# Minibinder design against a Cyclophyllidea aldo-keto reductase

The target was aldo-keto reductase family 1, member B4, from Cyclophyllidea.

Target sequence: MEELVTAGLVKSIGVSNFNKRQLERILAMCTIPPAVNQIEVNLHCLNTKLIEFCRCKNILVEGYALIGSPGFMQRKDKPLLEEESVLEIAERHKKTPAQVLLRHGLQRGIVVLIKSVTPERIKSNFDVFDFELTDAEMKKLNATGSKKRYFVFPSLKEHPEYPFHDEY

Starting binder: GNHWRFWPGIHIFLRVPRSDKEAIERVRQQARDIIRELKIKKKDYHIEVDYPSENEVVITVSIKDEDDAILFVLMMLNN

In silico complex, binder last:
Amino acid sequence: MEELVTAGLVKSIGVSNFNKRQLERILAMCTIPPAVNQIEVNLHCLNTKLIEFCRCKNILVEGYALIGSPGFMQRKDKPLLEEESVLEIAERHKKTPAQVLLRHGLQRGIVVLIKSVTPERIKSNFDVFDFELTDAEMKKLNATGSKKRYFVFPSLKEHPEYPFHDEY
Amino acid sequence: GNHWRFWPGIHIFLRVPRSDKEAIERVRQQARDIIRELKIKKKDYHIEVDYPSENEVVITVSIKDEDDAILFVLMMLNN
């Protein structure tokens, strides 16, 4: 029945929090792959292998929580905005810690998501396109994190298909 | 709820041009029809509509069960 033709009505379809195995299940059976996988990306959760997998499959990565999420995480770790490496680099570039963290994400080739802020407003309100982090600065930032996710769904940890047990 | 990223489950984003108001409702209805076809119970899914820009509407479907979510995605992608 042509009445269920979604591709003609939908500009694109995206997913979030899919790991590699879950994406492979979709890709094995789809005619048109999902355009996007929205995942956590920050200094504590670089997600490098999953980002590379998505890139190889022409799936755009949209990163969330690049500057952390103080409202949804217990304060057991130092805030990303207060990491010494971030503060030093921010001072060197005469930028804010948030601008450094957002620029770091952009230079990794991901789309940056900020709650309630459009990409156009990020450009106009955040001033993250007028400077570049050096390779050494990127390397220092990549070495800063603790590999601890901000967004964990503990009530689902025992589910066999829980996406955050796998390495990626 | 505005925190769909934190709702337990897998999220599917259906991006629709904001200017096409009939398409928005048809896509919402198609999502519900697929949910019904897959027999996903109301406690195991959520549908939310967001307006991130002047040009785009995003319909977010959140589904708890991975197999249901994959079938949902495939039915949406392959139509």

All structures and binding effects were computed, not measured.

## The binder's N-terminal loop, first strand and second helix

Design 1 made the changes R5F+M76E. In the starting binder, loop residue R5 hydrogen-bonded to target Q38 and lay against Y64, while M76 in the second helix touched target T6. Predicted affinity was higher, and this became the template, the best design so far and the base for further changes. F5 now met target F153, and E76 met target I13. The aromatic pairing may have helped, but neither change was tested alone.

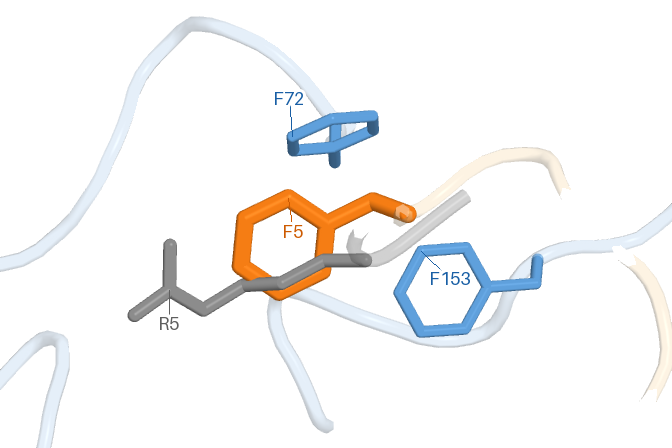
R5F near target F72 and F153, with the old binder laid onto the new pose, the old side chain gray, the new one orange and target residues blue. These views use one predicted model apiece and draw its polar contacts as dashes; only those that persist from model to model count as bonds in the text.

Design 2 introduced F13Y in the first strand, where F13 paired backbones with target G14 and touched V15 and Q38. The predicted effect was negative, so the change was dropped. Y13 kept those contacts, reached target S16 and hydrogen-bonded to Q38, so the contacts did not explain the loss.

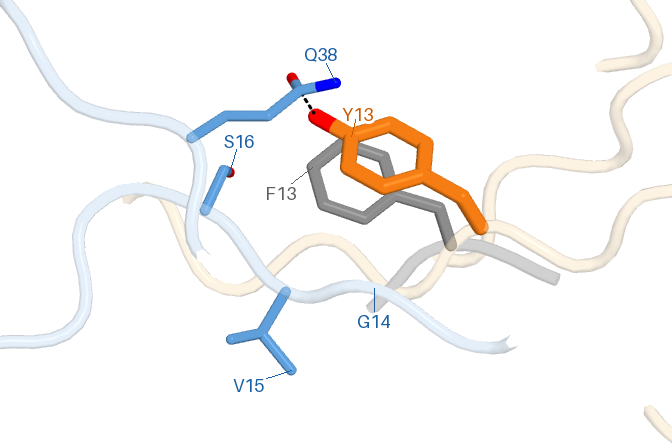
F13Y beside target G14, V15, S16 and Q38.

Design 3 combined F13Y+R15P. F13 lay along target G14, while R15 paired backbones with target S12 and formed a salt bridge with E62. The design was predicted to bind far better and became the template. The strand slid by two residues: Y13 now paired with target S12 and hydrogen-bonded to Q38, and binder H11 moved from target S16 to G14. P15 rested on target V10. Since F13Y alone was unfavorable, proline made the difference in this background, perhaps because its missing backbone NH discouraged the old pairing.

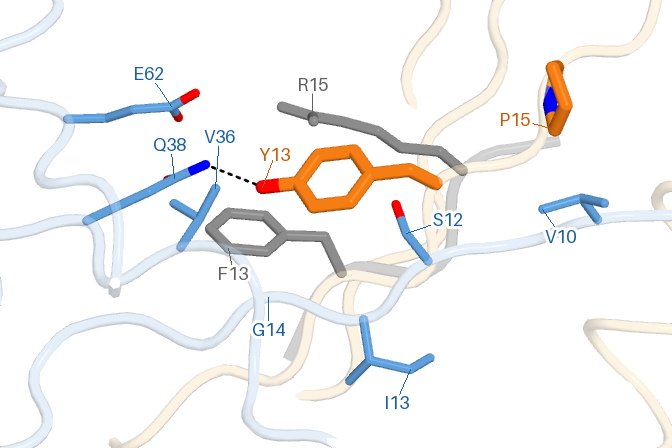
F13Y+R15P near target V10, S12, G14, Q38 and E62, with the old binder laid onto the new pose.

Design 4 carried H11Y+A69E. Besides pairing with target G14, H11 hydrogen-bonded to S16 and Q38, whereas A69 only grazed target F18. The pair was predicted to be severely damaging and was discarded. The binder could not be placed reliably. Tyrosine may have been too large for the histidine site, or glutamate unsuited to an aromatic neighbor.

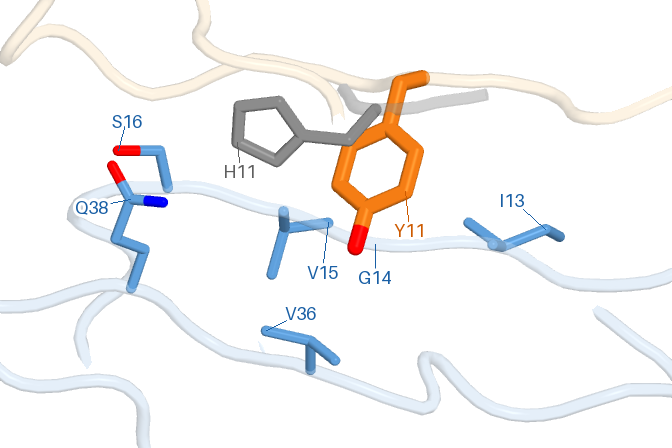
H11Y among target G14, V15, S16 and Q38.

## Helix contacts near target R25 and strand contacts near target K11

Design 5 altered the second helix with E66L+I70T. E66 formed salt bridges with target R21 and R25 and a hydrogen bond with Q22, and I70 sat against target R25 and I26. Predicted affinity was lower, and the template stayed. L66 touched target Q22 and P163 without the salt bridges, and T70 reached only R25. Lost charge pairing and reduced hydrophobic contact were both plausible causes.

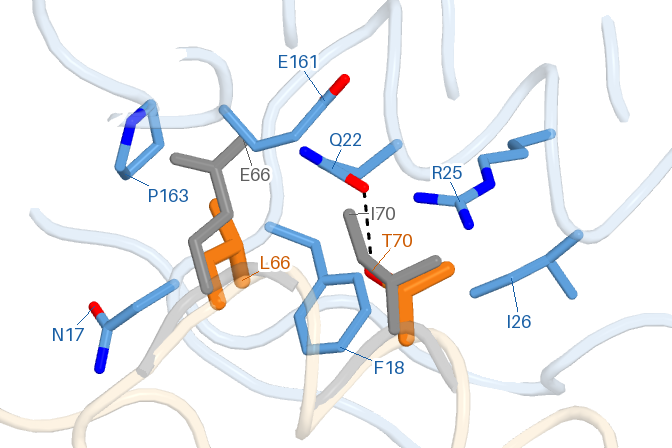
E66L+I70T near target Q22, R25, I26 and P163, with the old binder laid onto the new pose.

Design 6 tested I12L+K64H. Strand residue I12 contacted target K11 and I13, and loop residue K64 brushed target E161. The changes were predicted to be tolerated but were not kept. L12 lay against target V10 and I13, and H64 remained peripheral, consistent with a conservative swap plus a change at the rim.

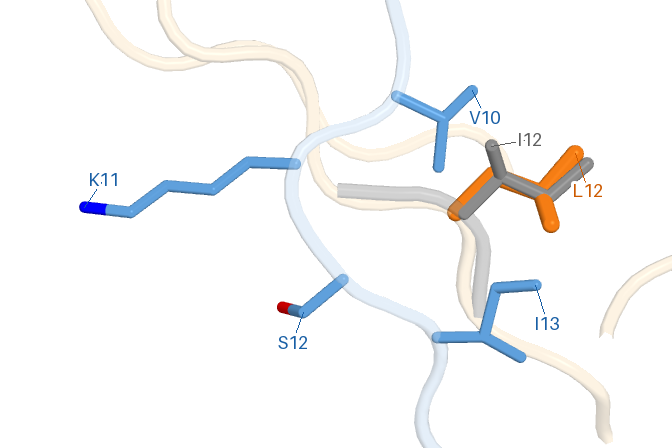
I12L beside target V10, K11, S12 and I13.

In design 7, F6V+E66R replaced a loop residue nestled among target F72, F151, F153 and F164, and the glutamate paired with target R21 and R25. It was predicted to bind worse and was set aside. V6 retained only target F153, while R66 hydrogen-bonded to the target N17 backbone and touched E161 and P163. Reversing the charge beside two arginines probably hurt, though the lost aromatic contacts could also have contributed.

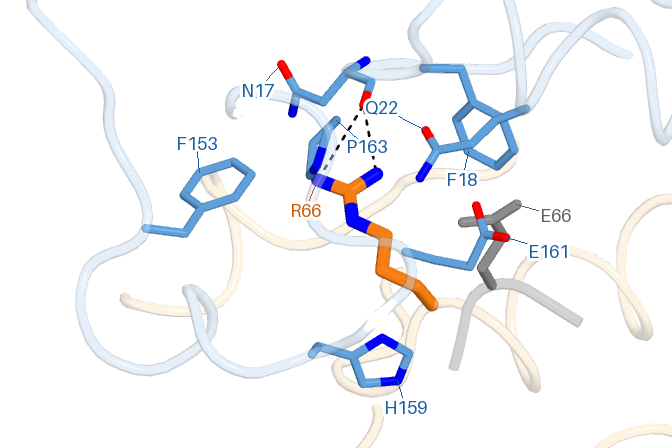
E66R near target N17, Q22, E161 and P163.

Design 8 introduced L14P+E76R. L14 touched target K11, and E76 formed a salt bridge with that lysine and contacted target I13. Predicted affinity was essentially unchanged, and the template was retained. The binder shifted, leaving P14 without a lasting contact and R76 just reaching I13. The K11 salt bridge therefore appeared dispensable.

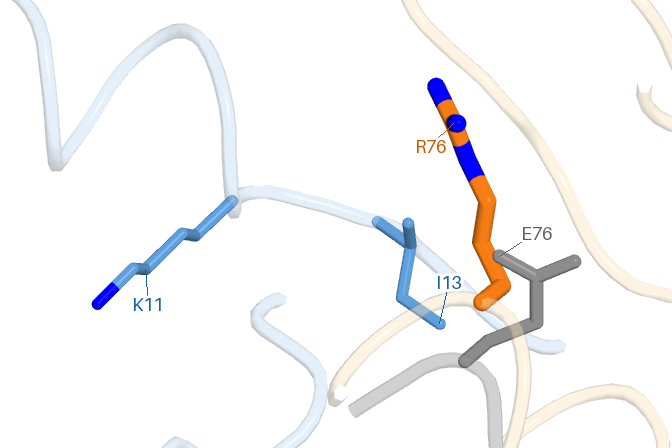
E76R with target K11 and I13.

## The binder's helices and the middle of its first strand

Design 9 made E22N+L74Y. E22 in the first helix had no stable target partner, whereas L74 in the second fitted against target I26, M29 and C30. The predicted effect was strongly negative, and both changes were dropped. No dependable binding position emerged. Crowding of the hydrophobic patch by tyrosine seemed the likelier cause, although E22N could not be excluded.

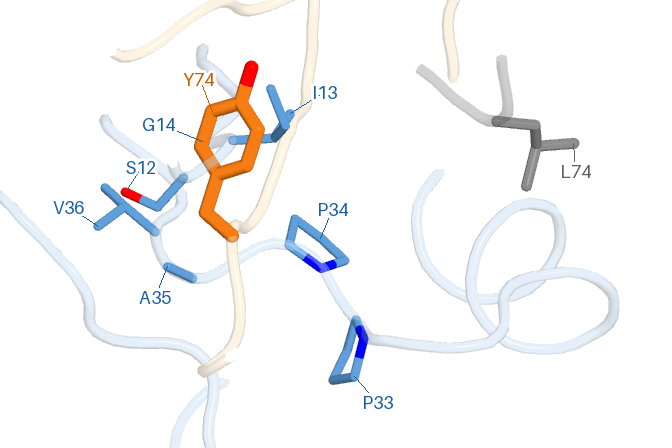
L74Y laid onto the earlier pose, near target I13, P33, P34 and V36.

Design 10 carried H11N+A69Y, at the histidine bonded to target S16 and Q38 and the alanine at the edge of target F18. Predicted affinity was lower, so the template stood. N11 kept the backbone pairing with target G14 but lost the S16 and Q38 bonds. Y69 leaned on target F18 and hydrogen-bonded to Q22, which apparently did not make up for the histidine's polar network.

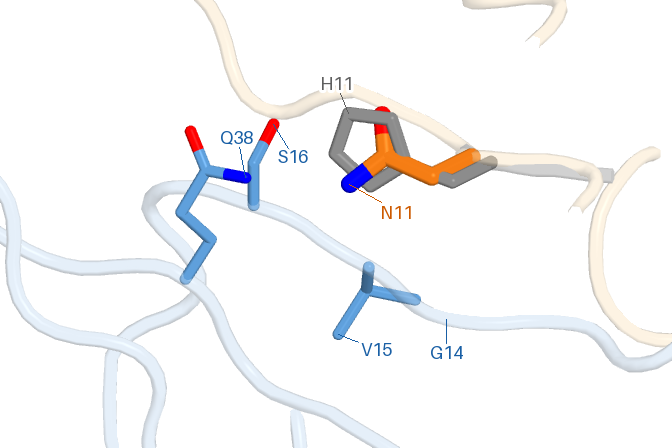
H11N beside target G14, V15, S16 and Q38.

## The surface around target N17, F18 and Q22

Design 11 made the single change P8L at the start of the first strand, where proline touched target F18. This was predicted to be advantageous and gave the new template. L8 contacted target N17, F18 and Q22, although binder W7 lost target H159, Y162 and P163. Leucine may have covered this surface better, or removing proline may have freed the backbone.

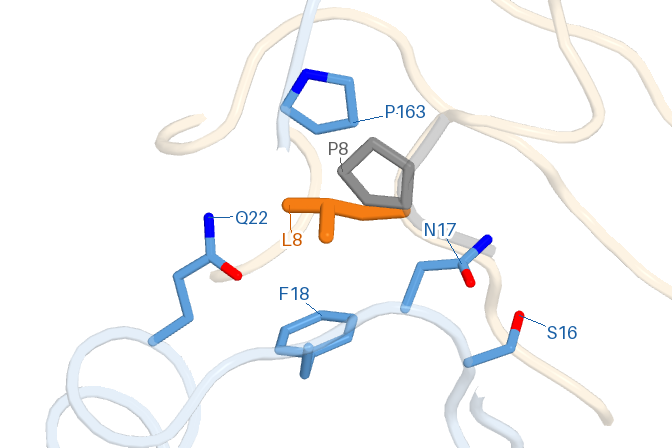
P8L near target N17, F18 and Q22.

Design 12 tested F6N+R26A. In this template F6 touched only target P163, and R26 in the first helix had no persistent contact. The predicted effect was neutral, and neither change was adopted. N6 skimmed target N17 and A26 made no lasting contact, suggesting that neither position now contributed much.

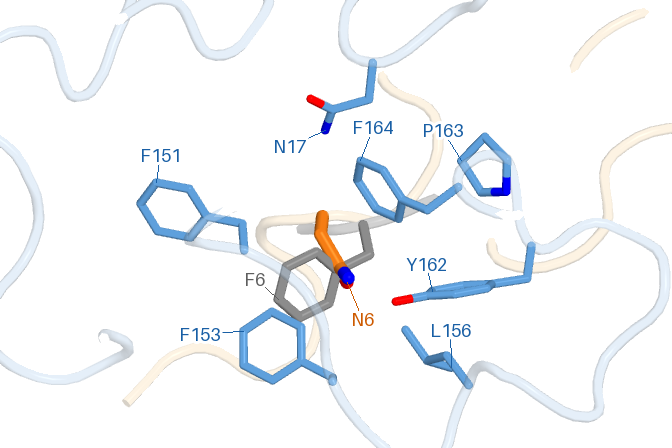
F6N near target N17, F151, F153 and P163.

Design 13 combined F6N+G9R, replacing the ring against target P163 and the strand glycine paired with target S16. It was predicted to bind about as well as the template, which remained. N6 met target F72, and R9 preserved the S16 pairing, presumably because that interaction depended on the backbone.

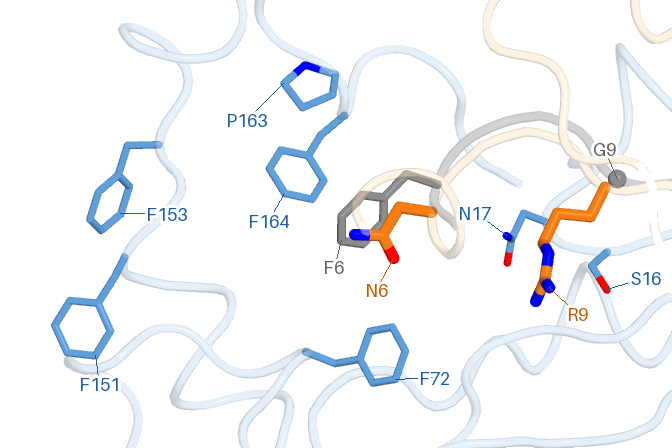
F6N+G9R near target S16, N17, F72 and P163.

Design 14 placed I70Y on the helix face against target R25 and I26. The change was predicted to be tolerated and was not carried forward. Y70 kept both contacts, though binder E66 lost its hydrogen bond to target Q22. This site seemed to have room for a ring without gaining from it.

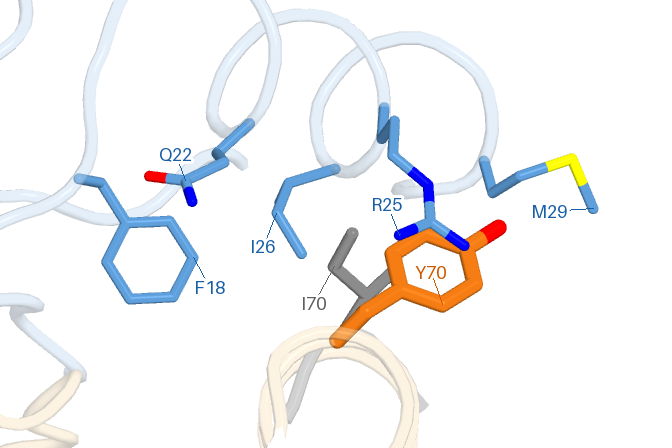
I70Y beside target Q22, R25 and I26.

Design 15 introduced L8S+L77E. L8 lay against target N17, F18 and Q22, and helix residue L77 against target I13, P33 and P34. Predicted affinity hardly moved, and the template was kept. S8 still touched F18 and hydrogen-bonded to Q22, while E77 formed hydrogen bonds with target T31 and the I32 backbone. New polar bonds may have offset the lost hydrophobic contacts.

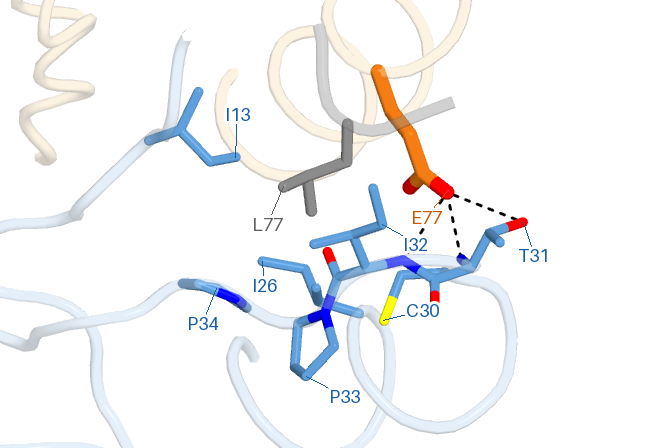
L77E near target I13, T31, I32, P33 and P34.

## The strand pairing and the target's arginine patch

Design 16 made H3R+I10N. Loop residue H3 had no consistent target contact, and strand residue I10 lightly touched target I13, G14 and V15. The design was predicted to bind far worse and was discarded. Its placement was uncertain, and the sparse original contacts did not explain the drop. I10 may have supported the binder's own fold, but the changes were not separated.

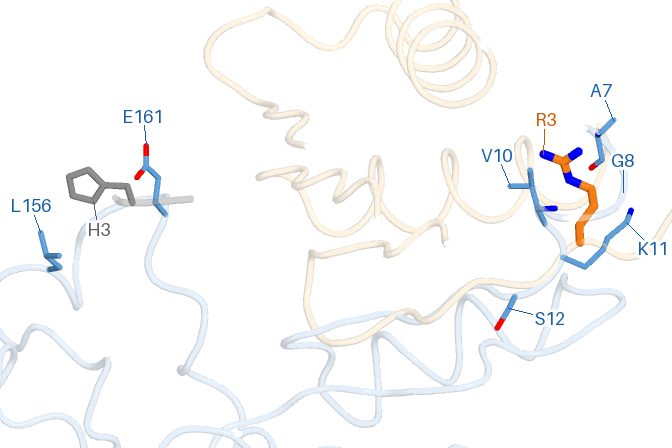
H3R laid onto the earlier pose, with target residues including V10, K11, L156 and E161.

Design 17 tested E66Y alone, at the glutamate that engaged target R21, R25 and Q22. Predicted affinity was much lower, and the change was rejected. Y66 instead lay against target L156, H159, E161, Y162 and P163, and binder D67 came close to the like-charged target E161. As with leucine and arginine here, the salt bridges vanished, which suggested that negative charge mattered more than added contact surface.

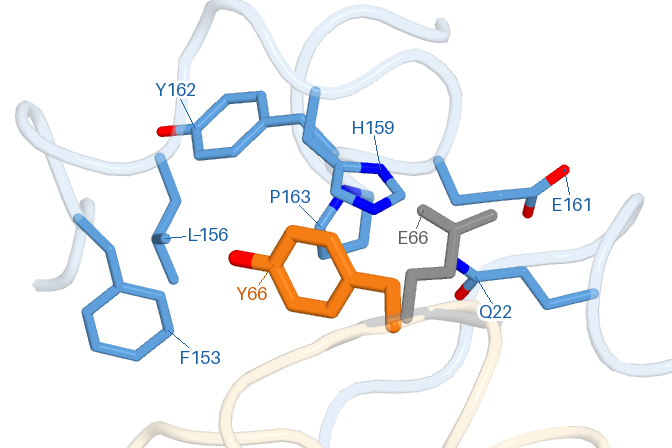
E66Y near target L156, H159, E161, Y162 and P163, with the old binder laid onto the new pose.

Design 18 made L14V, where the strand leucine only brushed target L9 and V10. The predicted effect was negligible, and the template stayed. V14 made the same faint contacts, as might be expected for a similar side chain at the interface edge.

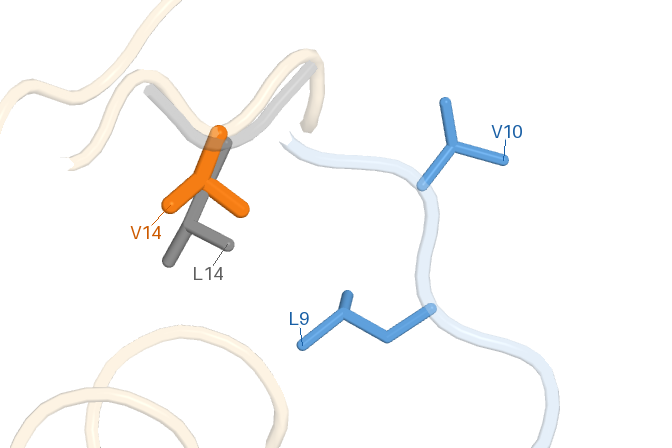
L14V beside target L9 and V10.

## The whole interface

The best was design 11, which carried R5F+P8L+F13Y+R15P+M76E and was predicted to bind far better than the starting binder, with a confidently modelled interface.

Final binder: GNHWFFWLGIHIYLPVPRSDKEAIERVRQQARDIIRELKIKKKDYHIEVDYPSENEVVITVSIKDEDDAILFVLMELNN

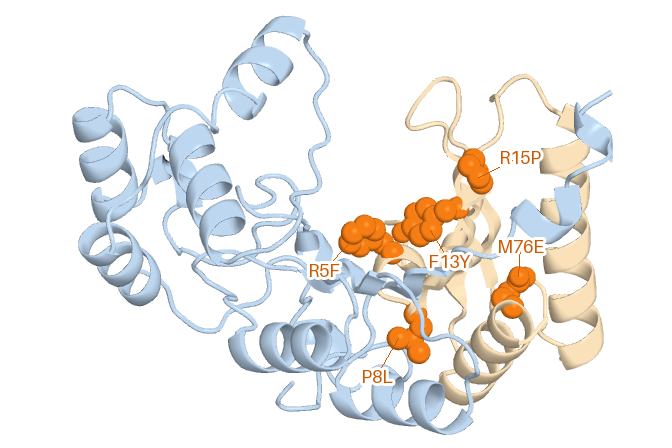
The final complex, with the target pale blue, the binder pale orange and side chains that differ from the start as orange spheres.

The predictions favored a binder strand whose positions 9, 11 and 13 paired with the backbone of target S16, G14 and S12. This alignment arrived with P15 alongside Y13, and it let H11 hydrogen-bond to target S16 and Q38. At binder position 8, facing target F18, leucine was preferred to proline.

On the binder's second helix, the predictions favored glutamate at 66 opposite target R21 and R25, and hydrophobic side chains at 70 and 74 against the target I26 patch. Binder positions 6, 9, 12, 14, 76 and 77 accepted substitutions in at least one template. The clearest thing to avoid was losing the negative charge at 66. Replacing H11, putting tyrosine at 74 and making position 10 polar also looked unfavorable, although each was tested only alongside another change.